The target is the bacterial crossover junction endodeoxyribonuclease RuvC.

Target sequence: MRILGIDPGIAIVGFGFIDKNGSKLTPVQYGCIQTEAHTPEEERLLHVYEGMLQLIDRYKPEAVALEKLFFNRNVTTAMSVGQARGVLVLAAVQRGLPVAEYTPMQVKQAIVGYGKAEKKQVQEMVRMYLKLSAVPKPDDVADALAVAICHAHSYTLNSKINEVLRK

Starting nanobody, numbered sequentially along its chain: EVQLVESGGGVVQPGGSLRLSCAASGFTLSDYWMSWVRQAPGKGPEWVSSISSRGNIFLYADSVKGRFTISRDNSKNTLYLQMNSLRPEDTALYYCARDKVRGIKDYYDVSSQGTLVTVSS

Nothing here has been measured in an assay; all structures and effects on binding are a model's predictions.

The binder's I57, in CDR2, nestles among target residues F15, I33, G51 and L55. What does the substitution I57K do?

Prediction: The variant is predicted to bind worse than the starting design, which is retained. It has no reliable pose, probably because a charged lysine is costly to bury among nonpolar residues.

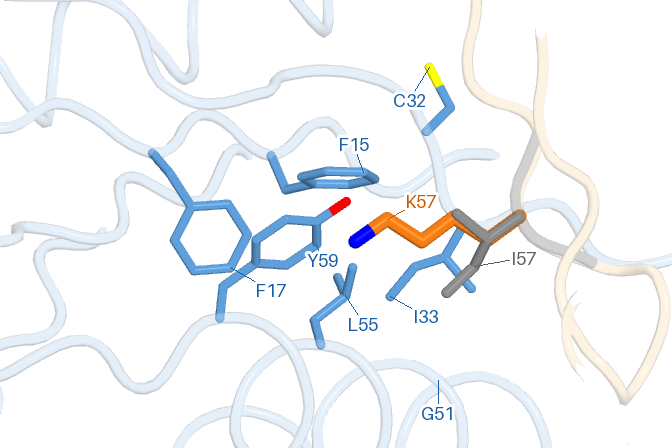
I57K overlaid on the earlier pose, with the old side chain gray, the new one orange and target residues, including F15, I33 and L55, blue. Here and below, any dashes link polar atoms that lie close in one sampled model; the text follows the consensus of the predictions, so the two can differ.

In CDR3, the binder's R102 only grazes the target's D57 and R58. What happens when R102E reverses its charge?

Prediction: The substitution is predicted to be tolerated, with no clear change, and is not kept. Glutamate makes no lasting target contact, suggesting that this side chain contributes little.

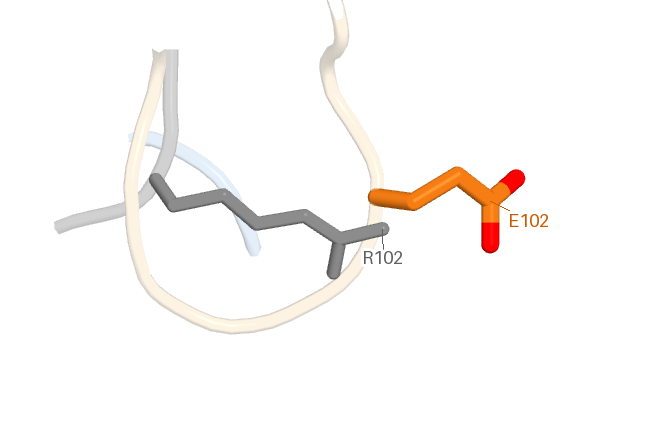
R102E, with the old binder overlaid on the new pose and no target residue near enough to draw.

The binder's L59, at the end of CDR2, rests against the target's F15, Q29 and Y59. How does L59S fare?

Prediction: It is disfavored by the calculation and dropped. The binder's placement becomes uncertain; serine is probably too small and polar to cover the two aromatic rings.

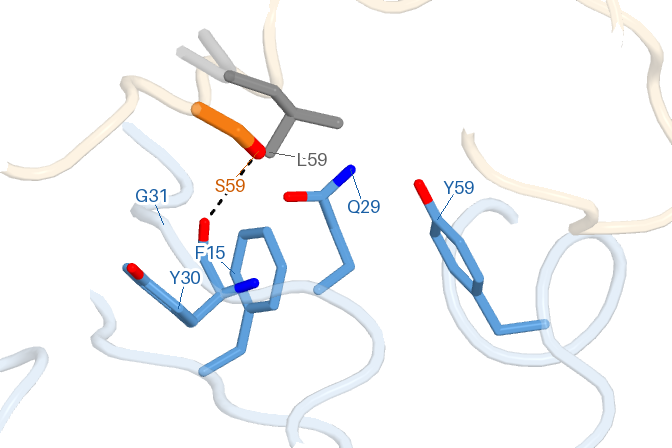
L59S beside target residues F15, Q29 and Y59.

Glutamine is closer to leucine in size. What follows from L59Q, at the same binder position facing the target's F15, Q29 and Y59?

Prediction: This substitution is expected to reduce affinity, so leucine stays. No dependable pose emerges, which suggests that length cannot replace a nonpolar surface.

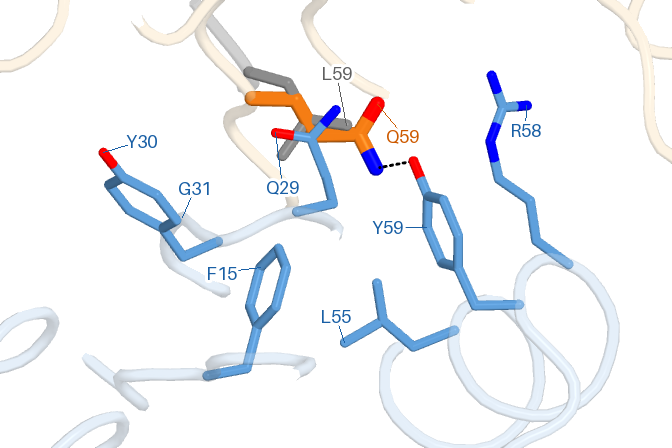
L59Q with target residues including F15, Q29 and Y59.

At the start of CDR2, the binder's S50 lightly brushes the target's R58. What is the effect of S50E?

Prediction: It is predicted to be damaging and is left out. The model cannot place the variant with confidence. Although glutamate can pair with arginine, it may crowd this spot or repel the binder's D99, which already pairs with R58.

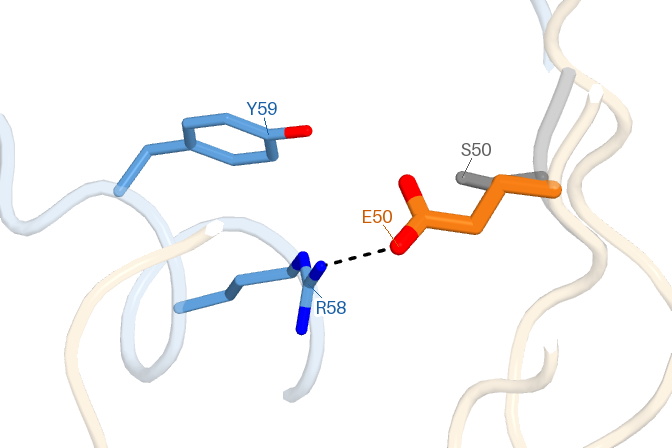
S50E near target residues R58 and Y59.

I57L puts an isomer of isoleucine at the binder position touching the target's F15, I33, G51 and L55. How does it compare?

Prediction: The variant is predicted to bind worse, and isoleucine remains. Its pose is unresolved. Since both residues are hydrophobic, the position of the side chain's branch probably matters.

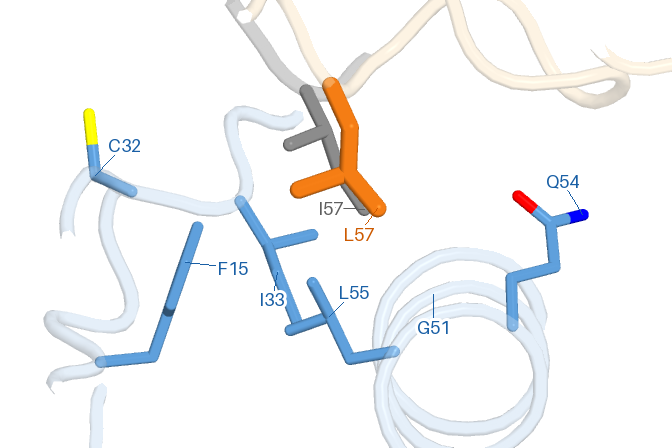
I57L among target residues including F15, I33, G51 and L55.

What if I57Y replaces the binder's isoleucine with an aromatic ring at that same target patch of F15, I33, G51 and L55?

Prediction: The calculation disfavors it, and it is set aside. No convincing pose is found. Tyrosine may be too bulky for a site that seems to select for shape as well as hydrophobicity.

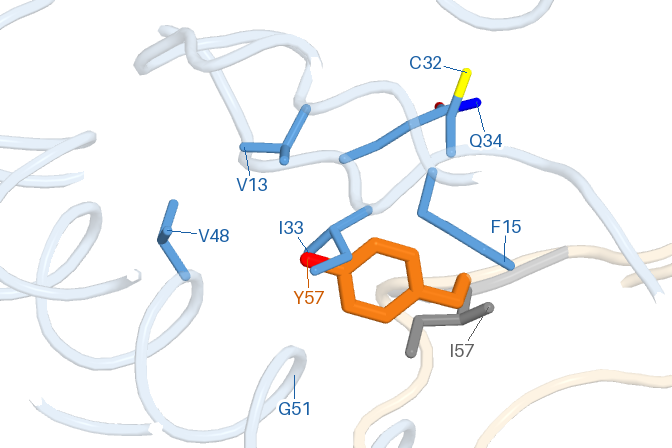
I57Y overlaid on the earlier pose, with target residues including F15, I33 and G51.

The binder's W33, in CDR1, lies against R58 on a target helix. What comes of W33E?

Prediction: Affinity is expected to fall, so tryptophan is retained. The variant's position is poorly defined. A broad ring can shelter an arginine side chain, and a negative charge apparently cannot compensate for its loss.

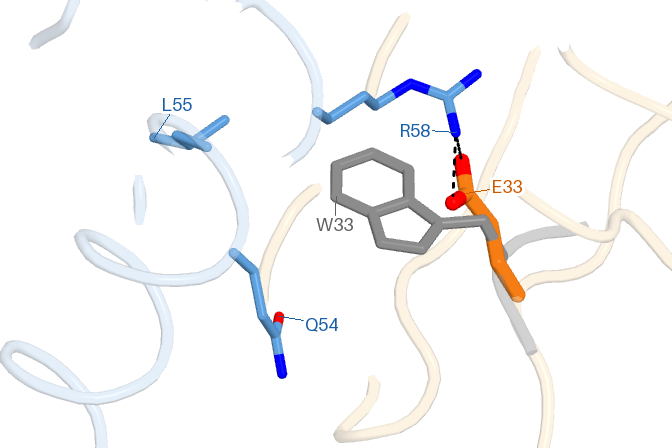
W33E facing target residues Q54, L55 and R58.

L59K introduces a positive charge where the binder's leucine meets the target's F15, Q29 and Y59. What is the result?

Prediction: It is predicted to be damaging and is not adopted. There is no trustworthy pose. As with serine and glutamine, the likely cost is lost nonpolar packing.

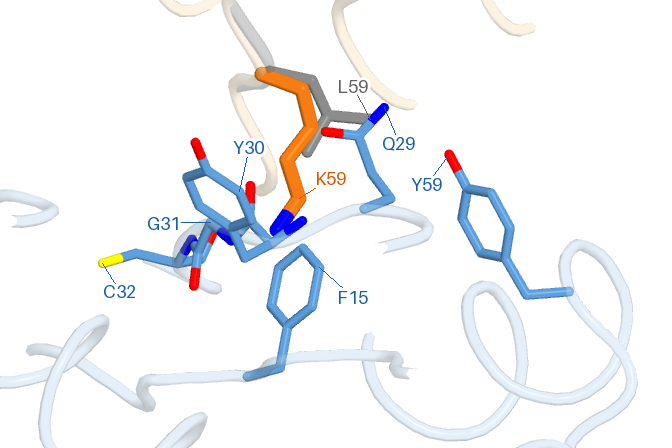
L59K overlaid on the earlier pose, near target residues F15, Q29 and Y59.

The binder's D99, in CDR3, forms a salt bridge with the target's R58. How does D99R affect the design?

Prediction: The variant is predicted to bind worse, leaving the starting design as the best so far. Its placement is uncertain, plausibly because an attraction to R58 becomes a repulsion.

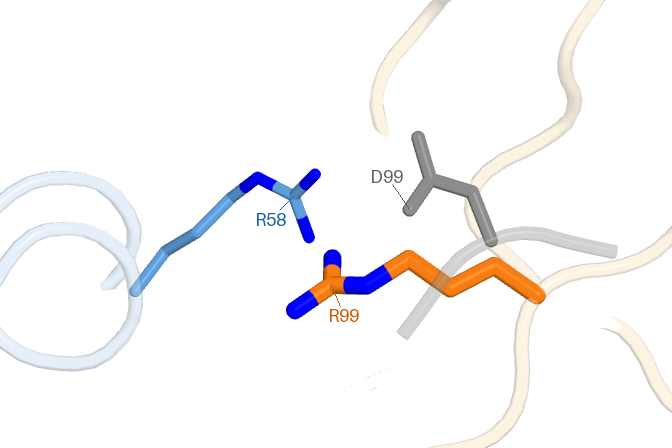
D99R beside the target's R58.

In CDR2, the binder's F58 leans on Q34 in a target strand. What does F58M bring?

Prediction: It is expected to enhance affinity greatly, and this variant becomes the best design so far. Methionine only skims the target's C32 and Q34, so the contacts do not explain the gain. A flexible chain may fit beside the strand more easily than a rigid ring.

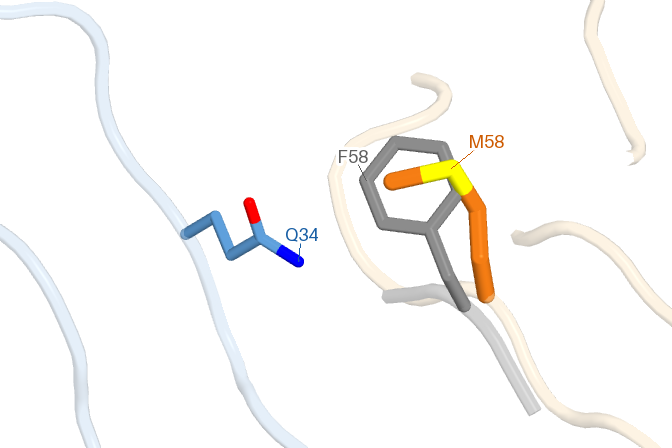
F58M next to the target's Q34.

With M58 in place, the binder's L59 contacts the target's F15 and Q29. How does L59E fare?

Prediction: It is predicted to bind far worse than the best design so far and is discarded. No reliable pose is obtained. Burying a carboxylate beside phenylalanine is probably costly, consistent with the other polar replacements here.

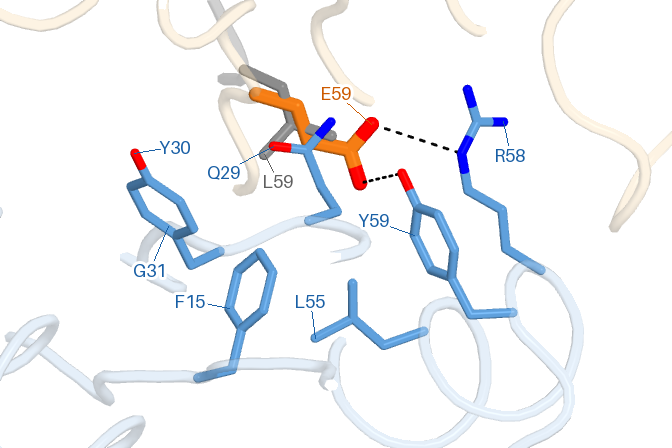
L59E with target residues including F15, Q29 and Y59.

The binder's N56, in CDR2, shares a backbone hydrogen bond with the target's Q34. What happens with N56D?

Prediction: The substitution is disfavored by the calculation, so asparagine stays. Aspartate keeps the backbone bond and touches the target's I33, but the binder's S53 loses its hydrogen bond to target Q54, and its V101 loses contact with target R58. The new charge may shift how the binder sits against the helix.

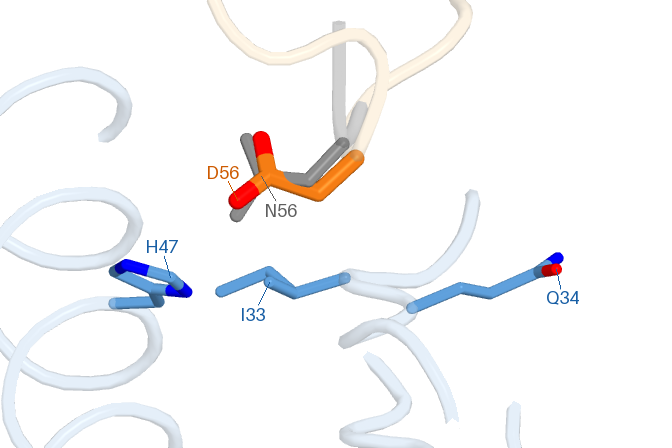
N56D near target residues I33, Q34 and H47.

The binder's V101, in CDR3, sits against the target's R58. What does V101T do by exchanging a methyl for a hydroxyl?

Prediction: It is predicted to be advantageous and is carried forward with F58M. Threonine preserves the R58 contact, while the binder's N56 gains a hydrogen bond to the backbone of target Q34. A more polar residue of similar shape may better suit a charged neighbor.

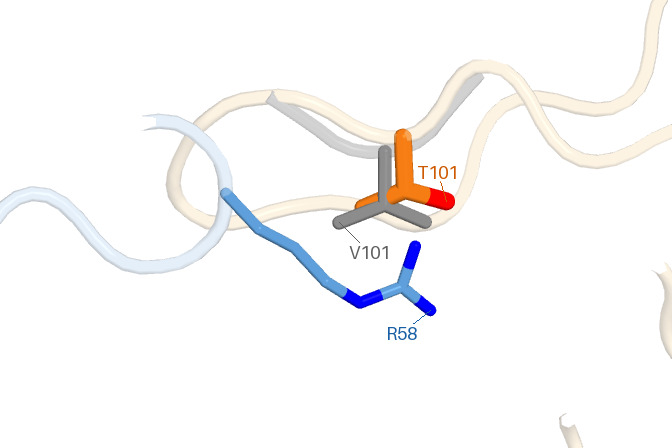
V101T beside the target's R58.

Further along CDR3, the binder's I104 makes only glancing contact with the target's R2. What follows when I104G removes its side chain?

Prediction: The variant is predicted to bind better and becomes the best design so far. G104 forms a hydrogen bond between its backbone and that of target R58. Glycine's flexibility probably lets the loop approach the helix end.

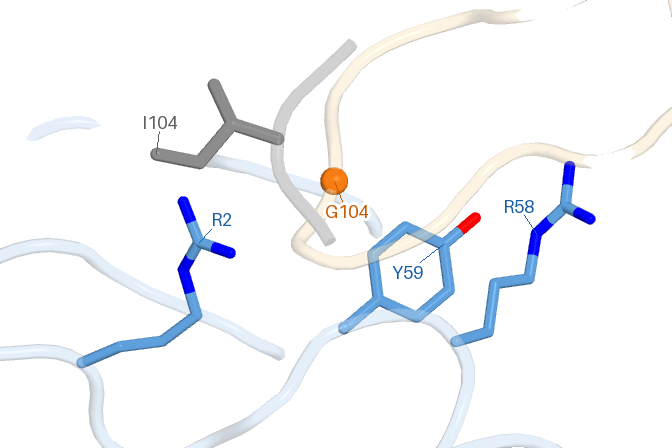
I104G with target residues R2, R58 and Y59.

The binder's S53, in CDR2, hydrogen bonds to the target's Q54. What is the effect of S53L?

Prediction: It is expected to enhance affinity and is kept. Leucine lies against Q54, and the binder's W33 gains packing with target L55. W33 also loses a hydrogen bond to target Q54, as does binder D62 to target Y30. The added nonpolar contact seems to outweigh the lost bonds.

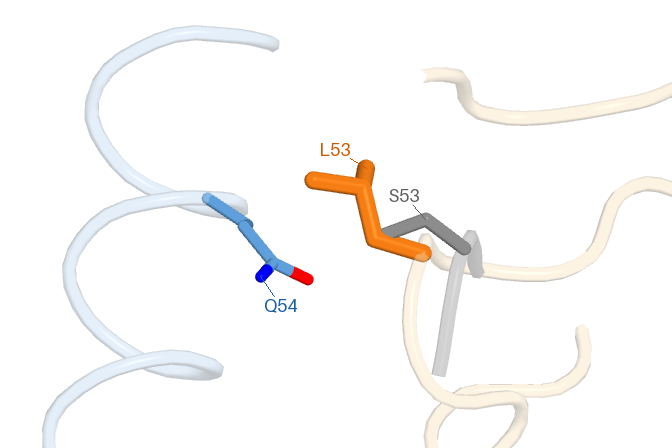
S53L next to the target's Q54.

The best design overall combines S53L, F58M, V101T and I104G, and is predicted to bind far better than the start, with a confidently modelled interface.

Final sequence: EVQLVESGGGVVQPGGSLRLSCAASGFTLSDYWMSWVRQAPGKGPEWVSSISLRGNIMLYADSVKGRFTISRDNSKNTLYLQMNSLRPEDTALYYCARDKTRGGKDYYDVSSQGTLVTVSS

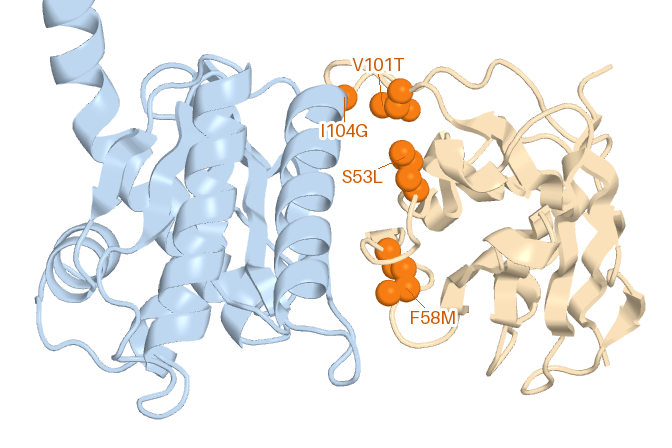
The final complex, with the target pale blue, the binder pale orange and side chains that differ from the start as orange spheres.

The predictions favor a binder that covers RuvC's nonpolar patch and surrounds its R58. On the patch, they prefer isoleucine at binder position 57, against target F15, I33, G51 and L55, and leucine at 59, which finishes against target Q29. Between these, methionine is strongly preferred to phenylalanine at 58. The binder's N56 holds the backbone of target Q34, its L53 covers target Q54, and its R54, never varied, pairs with target E50.

Around the target's R58, the favored binder offers an aromatic W33, a small S50, an acidic D99, a compact polar T101 and backbone hydrogen bonds from G103 and G104. Binder position 102 accepts either charge. The calculations argue against polar or charged residues at 59, lysine, tyrosine or even leucine at 57, glutamate at 33 or 50, aspartate at 56, and arginine at 99.